The target is the ribonuclease VapC from Sphingosinicellaceae.

Target sequence: MILLDTGVAINLRDQHEPTRQRLRERSSDPRISIITQVELAAGLHRKDADERRAMRLAVLLRGVTVLPFTVAEAAVYARILAVAGFSRRKLLDRLIAATAVANEVPLATVNPDDFADVPDLEIEDWR

Starting binder sequence: MSKEDTDQVVKLIEKIAEIAEKNGDPDEVIAAVIELMANYDSKIQQFLIFVILRFLSGDGDDDDFEFALAFFLLN

Predicted starting complex, target first:
């Protein structure tokens, strides 16, 4: 099992072939955080959204399992803050990372440096 | 349509408004919302995460809250 960060999920939504190939080789059970789900849904309400993006998001969501943000995730997030301090810029990434740590799965990302300060996180670099 | 979900969201909006009134610091409001959302089902979590996104953008005014609420209640 593997958790995809928002950047990887965007690549899959947009049919980026290297990312699609990487996923086929890696897992038939990809997961995303509910944080990523909302980020992608918020992108549909931008002024430049089109019907193709909404349809591609629907296809993506049928191919992944969405993980909730439970008290276990909240506890991991609190530990990240204790170790690394608060950062508005990193807030969403850290909620996603907390989901990966709480569920004991690696995080696939195209920006591994953004997660370098998260304790106990297994990172898969999908660049 | 669930009346329980609507009642929960209304109570959450009131609670978030109280926290915002007492603190005045958006970062404290965000921290409180993260703590709250762990106690709710995924539909309520989606609403609360959308609220967080609006606060992160710096555009978290009352009209944005009402729009997010209307959007989630209609879906």
């Amino acid at each position: 099992m593997i958790l995809l960060d928002t950047g990887v999920a965007i690549n899959l939504r947009d049919q980026h072939e290297p990312t699609r190939q990487r996923l086929r080789e890696r897992s038939s059970d990809p997961r995303i955080s509910i944080i990523t789900q909302v980020e992608l849904a918020a992108g549909l309400h931008r002024k430049d959204a089109d019907e193709r993006r909404a349809m591609r998001l629907a296809v993506l969501l049928r191919g992944v399992t969405v993980l909730p943000f439970t008290v276990a995730e909240a506890a991991v997030y609190a530990r990240i803050l204790a170790v690394a301090g608060f950062s508005r810029r990193k807030l969403l990434d850290r909620l996603i990372a907390a989901t990966a740590v709480a569920n004991e799965v690696p995080l696939a990302t195209v920006n591994p440096d953004d997660f370098a300060d998260v304790p106990d996180l297994e990172i898969e670099d999908w660049r | 349509m669930s009346k329980e979900d609507t009642d929960q969201v209304v109570k959450l909006i009131e609670k978030i408004a109280e926290i915002a009134e007492k603190n005045g610091d958006p970062d404290e409001v965000i921290a409180a919302v993260i703590e709250l959302m762990a106690n709710y089902d995924s539909k309520i979590q989606q609403f609360l995460i959308f609220v967080i996104l609006r606060f992160l953008s710096g555009d978290g005014d009352d009209d944005d809250f009402e729009f997010a609420l209307a959007f989630f209640l209609l879906n």

All structures and outcomes here are computed predictions, and none has been tested by experiment.

## Step 1: I49Q and F71L

The I49Q, F71L variant's predicted binding falls far short of the starting design's. In the original binder, I49 on helix 3 sits against target I34, I35 and V38, while F71 on helix 4 meets target H45. The variant cannot be placed reliably on the target. A polar glutamine probably suits that greasy patch poorly, though either change could be responsible. Neither is kept.

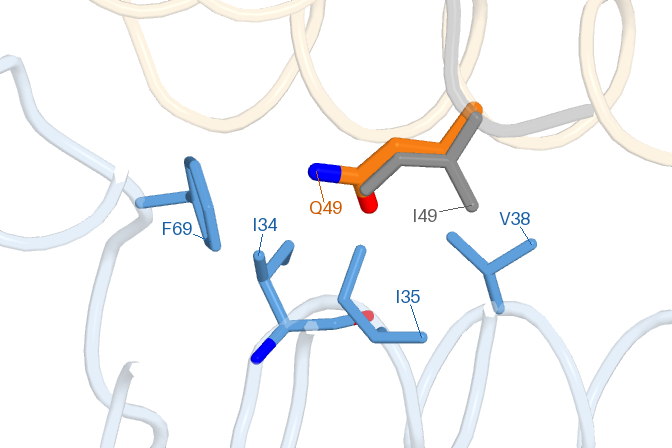
I49Q, with the old side chain gray, the new one orange, and target I34, I35, V38 and F69 blue. The close-ups each come from a single predicted structure, whose polar contacts are dashed; the description keeps to bonds found in a majority of the models.

## Step 2: A38P

For the binder carrying A38P, the modelled association is favored over that of the starting design. The alanine, on helix 2, touches target T70 and V71. Proline keeps both and also reaches target F69, so its ring seems to fill the space more completely. A38P is carried forward.

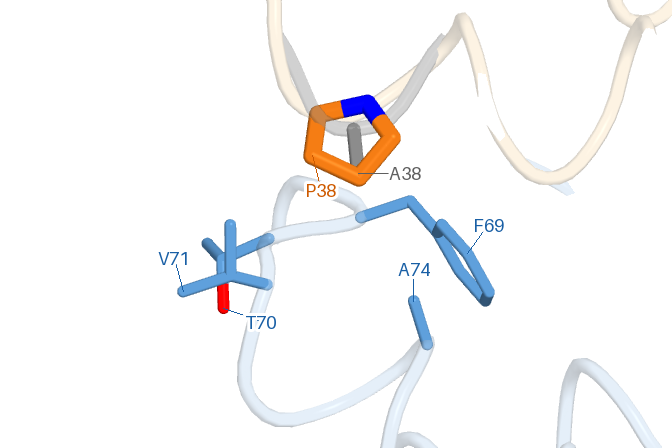
A38P beside target F69, T70, V71 and A74.

## Step 3: I34K

Placed in the best design so far, I34K seems strongly unfavorable to predicted binding. Binder I34, on helix 2, nestles among target F69, Y77, L91 and L95. With lysine there, no dependable arrangement of the complex emerges. The likely reason is the cost of burying a charge among aromatic and aliphatic side chains. Isoleucine stays.

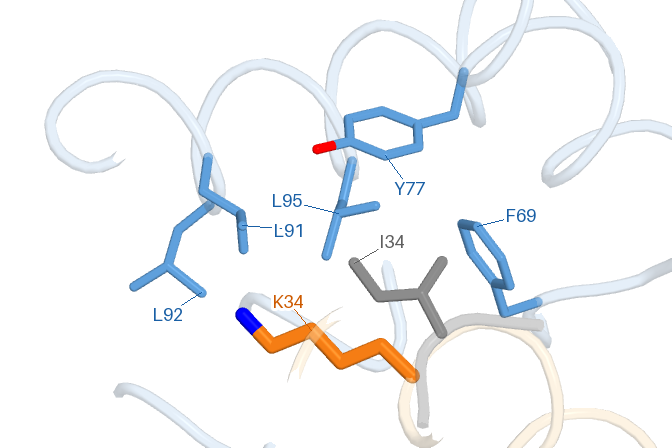
I34K laid onto the earlier design's pose, among target F69, Y77, L91 and L95.

## Step 4: I34A and L53M

In computed binding, the I34A, L53M variant greatly underperforms the best design so far. Alanine only grazes target F69 and leaves the rest of that pocket untouched. On helix 3, methionine keeps leucine's contacts with target E39 and L92 but loses V38. Binder F71 gains contact with target H45, while binder L56 loses a backbone hydrogen bond to target R88. The underfilled pocket is a plausible cause, although the changes are not separated. Both are dropped.

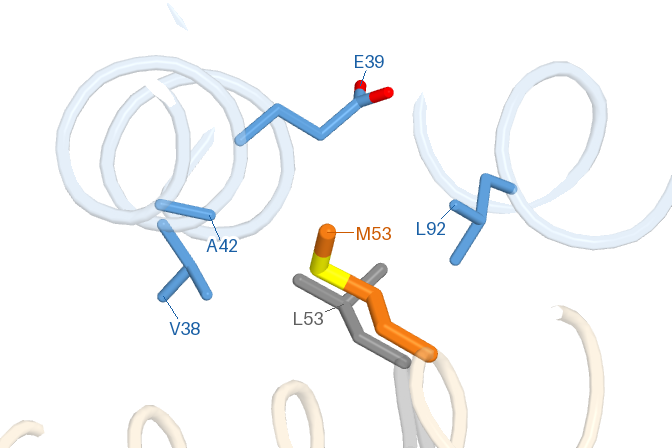
L53M near target V38, E39, A42 and L92.

## Step 5: F50W and D63P

With F50W and D63P, association is predicted to be favored over the best design so far. On helix 3, the larger tryptophan ring covers target A41 as well as V38 and A42, though binder L53 loses touch with V38. Binder position 63, on helix 4, has no lasting target contact before or after. Broader coverage of small hydrophobic residues may explain the gain, but the proline could also contribute. Both changes are kept.

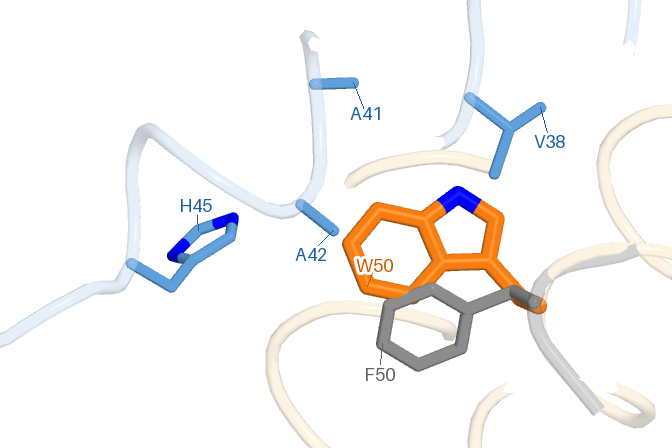
F50W beside target V38, A41, A42 and H45.

## Step 6: V9G and L56N

Added to the best design so far, V9G and L56N appear unfavorable to modelled binding. On helix 3, asparagine hydrogen-bonds to the backbone of target R88 and trades leucine's contact with target L92 for L91. Binder I34 loses target L91, and binder F55 loses its backbone bond to R88. Binder position 9 makes no steady target contact, but glycine there may destabilize helix 1. Neither change is retained.

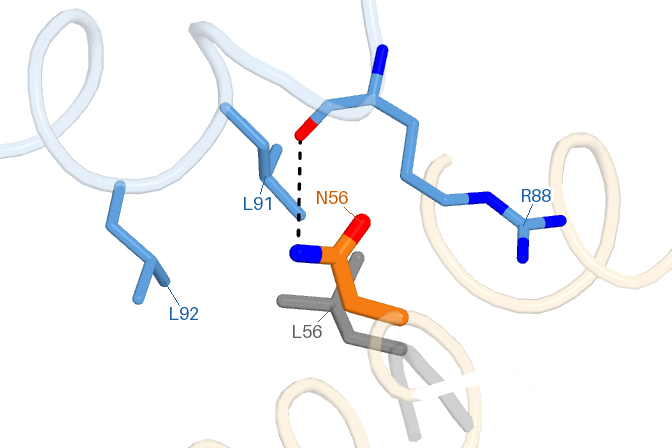
L56N beside target R88, L91 and L92.

## Step 7: P26N and L56N

The P26N, L56N variant's predicted binding parallels that of the best design so far. Binder position 26, on helix 2, only brushes target R88 with either side chain. N56 comes with much the same rearrangement as before, including the losses at binder I34 and F55. Because that is tolerated here, V9G becomes the likelier cause of the previous decline. The design stays as it is.

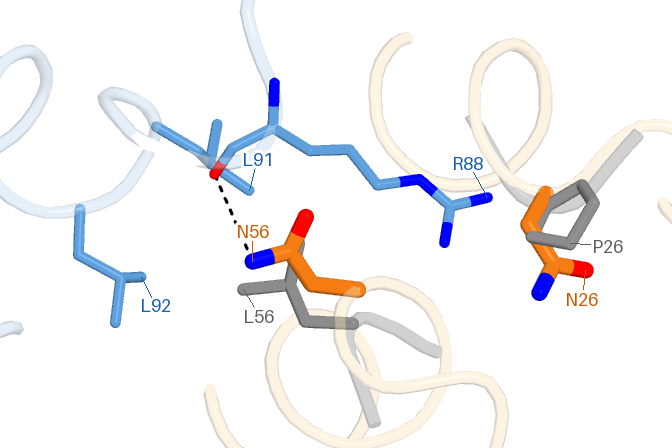
L56N and P26N with target R88, L91 and L92.

## Step 8: L53I and F55L

For the binder carrying L53I and F55L, computed association is on par with the best design so far. Isoleucine adds target V38 and E39 to the existing L92 contact, with no evident benefit. Binder position 55 bonds to target R88 through its backbone, which leucine can supply just as phenylalanine does. Neither change is adopted.

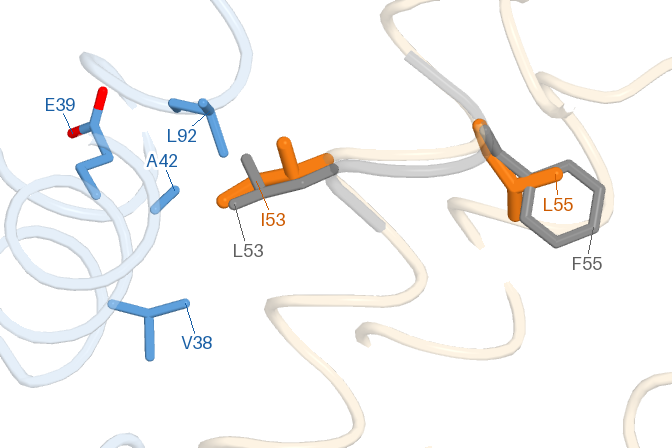
L53I and F55L with target V38, E39, A42 and L92.

## Step 9: I49W and F55Q

Introducing I49W and F55Q into the best design so far looks highly unfavorable to predicted binding. Tryptophan keeps target I34, I35 and V38 and extends to F69 and L95, while glutamine preserves the backbone bond to target R88. Binder L53 and L56 also gain packing, but binder I30 loses target L91 and L56 loses its backbone bond to R88. More contact need not mean a better fit: the bulky ring may wedge the surfaces out of register. Both changes are discarded.

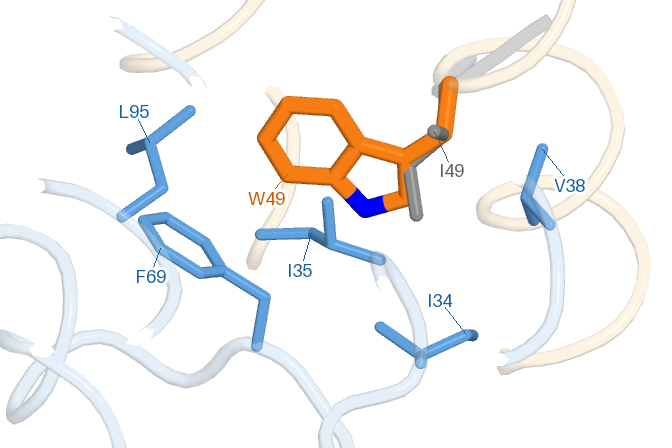
I49W among target I34, I35, V38, F69 and L95.

## Step 10: Q46K and L53I

The Q46K, L53I variant's modelled binding matches that of the best design so far. On helix 3, lysine lies against target I34 and V38, as glutamine does, and adds Q37. Its long hydrocarbon stem presumably does the same job. Binder I53 picks up target E39 alongside L92. Neither change is carried forward.

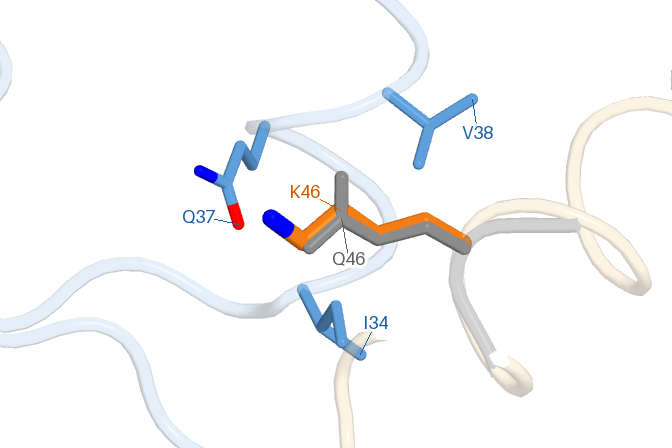
Q46K beside target I34, Q37 and V38.

## Step 11: F55M and L56K

With F55M and L56K, the expected association is level with the best design so far. Methionine loses the backbone bond to target R88 and hardly reaches it. Lysine keeps leucine's packing against target R88 and L92 and adds L91, which binder I34 gives up. Binder F71 gains target H45. These shifts may offset one another, and the design is left unchanged.

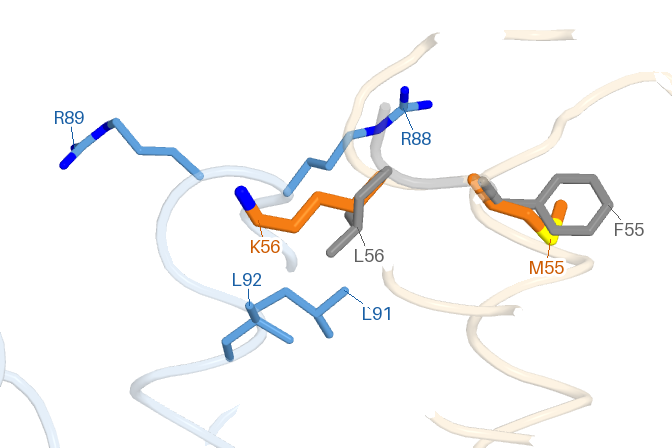
L56K and F55M near target R88, R89, L91 and L92.

## Step 12: S42V

It seems that S42V, placed in the best design so far, is inconsequential for predicted binding. The serine, on helix 3, skims target I34 and P68. Valine rests more fully on target I34, and binder Q46 gains a hydrogen bond to target Q37. The contacts do not explain why this brings no benefit. Serine stays.

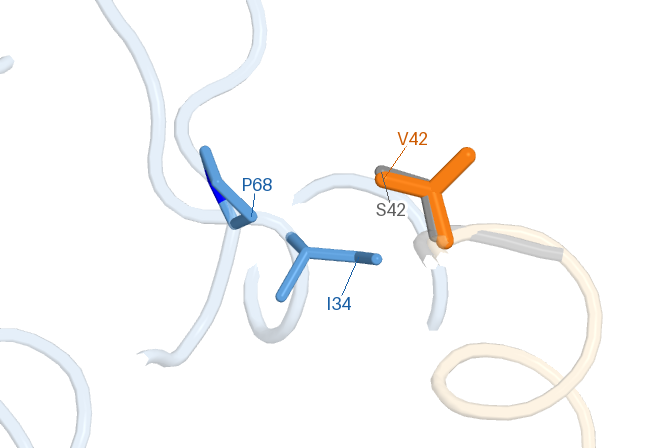
S42V beside target I34 and P68.

## Step 13: I34T and W50Y

The I34T, W50Y variant's computed binding falls far below that of the best design so far, and its position on the target becomes uncertain. Threonine is smaller and more polar than the isoleucine held by target F69, Y77, L91 and L95. Tyrosine offers less ring surface than tryptophan to target V38, A41 and A42. The earlier results at binder position 34 point toward threonine, without clearing tyrosine. Both are dropped.

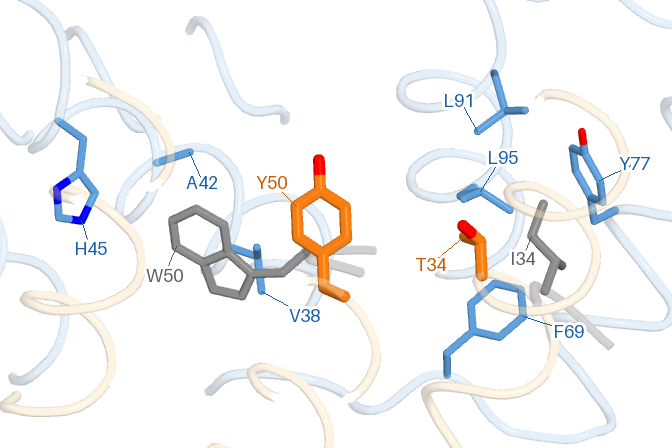
W50Y and I34T laid onto the earlier design's pose, with target V38, A42, F69, Y77, L91 and L95.

## Step 14: P38G and D62I

For the binder carrying P38G and D62I, predicted association is disfavored relative to the best design so far. Glycine makes only glancing contact with target F69, T70 and V71, where proline sits snugly, and binder W50 loses target A41. Binder position 62, in a loop, has no consistent target contact in either form. Losing the proline ring is the more visible explanation, though D62I may share in it. Neither is kept.

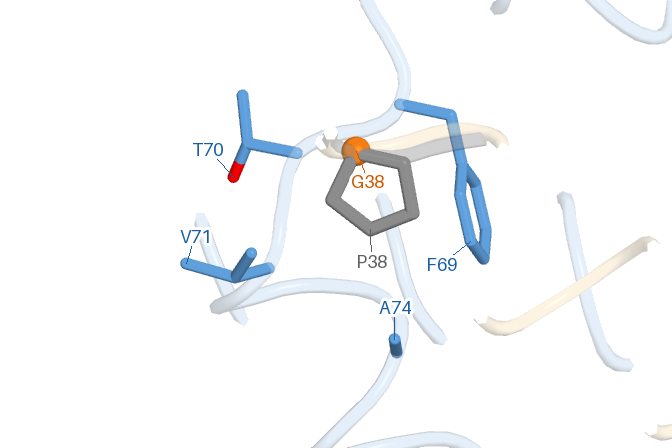
P38G beside target F69, T70, V71 and A74.

## Step 15: T6K and D64E

Placed in the best design so far, T6K and D64E appear favorable to modelled binding. On helix 4, glutamate rests against target R46, whereas the shorter aspartate has no stable partner on the target. Binder F67 also gains target H45. Binder position 6, on helix 1, stays out of steady contact. A longer acidic side chain plausibly suits the positive arginine, but its effect is not isolated. Both changes are carried forward.

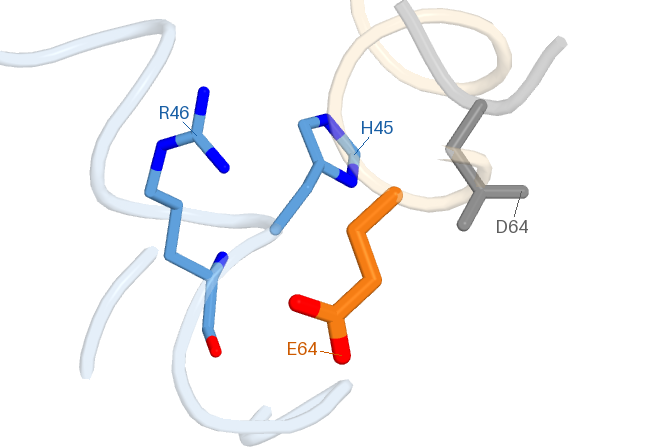
D64E with target H45 and R46, the old binder laid onto the new pose.

## Step 16: F55V and F67L

The F55V, F67L variant's predicted binding parallels that of the best design so far. Valine preserves the backbone bond to target R88, again suggesting that this side chain matters little. Leucine at 67 scarcely reaches target H45, so that aromatic contact seems dispensable. Contact with target L91 passes from binder I34 to binder L56. Neither change is adopted.

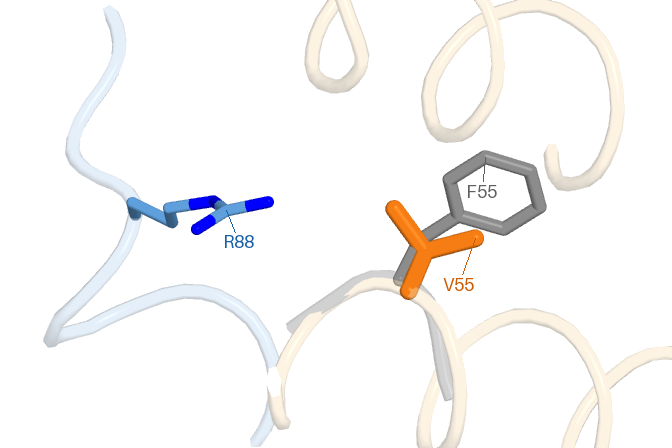
F55V beside target R88.

## Step 17: M37L and I49V

With M37L and I49V, computed association is less favorable than for the best design so far. On helix 2, leucine retains methionine's contact with target F69. The shorter valine keeps target I35 and V38 but no longer reaches target I34. Binder P38 loses F69, while binder W50 gains target H45. Valine may underfill the patch, though M37L could also matter. Both are discarded.

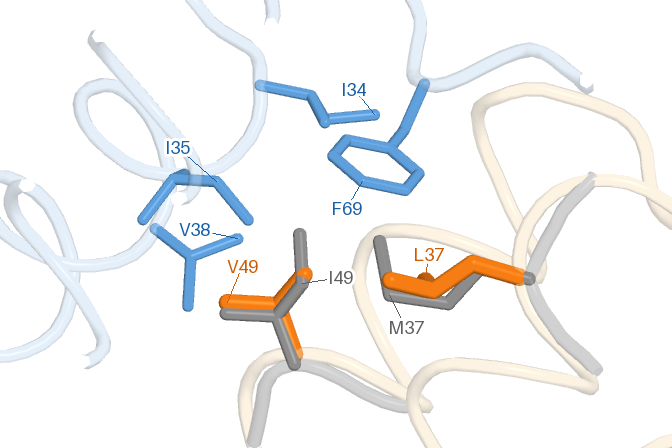
I49V and M37L among target I34, I35, V38 and F69.

## Step 18: L56N

On its own in the best design so far, L56N seems to make no real difference to predicted binding. Asparagine again bonds to the backbone of target R88 and exchanges target L92 for L91. Binder I34 loses L91, and binder P38 loses target F69. The neutral result strengthens the suspicion of V9G in step 6. Leucine stays.

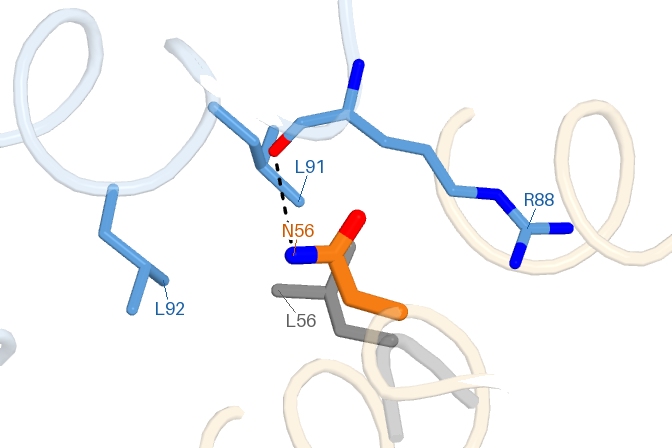
L56N with target R88, L91 and L92.

## What this target wants

The best design overall comes from step 15. It carries T6K, A38P, F50W, D63P and D64E, and is predicted to bind far better than the start, with a confidently modelled interface.

Final binder sequence: MSKEDKDQVVKLIEKIAEIAEKNGDPDEVIAAVIELMPNYDSKIQQFLIWVILRFLSGDGDDPEFEFALAFFLLN

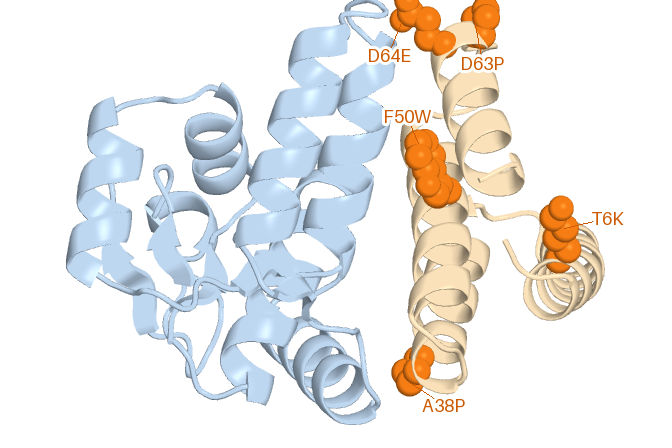
The final complex, with the target pale blue, the binder pale orange and the side chains that differ from the start as orange spheres.

The predictions favor a closely fitted hydrophobic center on binder helices 2 and 3. Isoleucine suits binder position 34, against target F69, Y77, L91 and L95, and position 49, against target I34, I35 and V38. Every variant altering either fares worse, although only I34K is tested alone. Around this center, the predictions favor proline at binder 38, facing target F69, T70 and V71. On the evidence of paired changes, they also favor a broad aromatic ring at 50, over target V38, A41 and A42, and glutamate at 64, beside target R46.

The final model also has salt bridges from binder D27 to target R88 and from binder D62 to target R46, and a hydrogen bond from binder Q45 to the backbone of target F69. Their individual worth is untested. Binder positions 42, 46, 53, 55, 56 and 67 each tolerate some substitution, without evident gain.

The predictions argue against charge, polarity or reduced size at binder 34 and 49, against extra bulk at 49, and, more tentatively, against glycine in the binder's helices.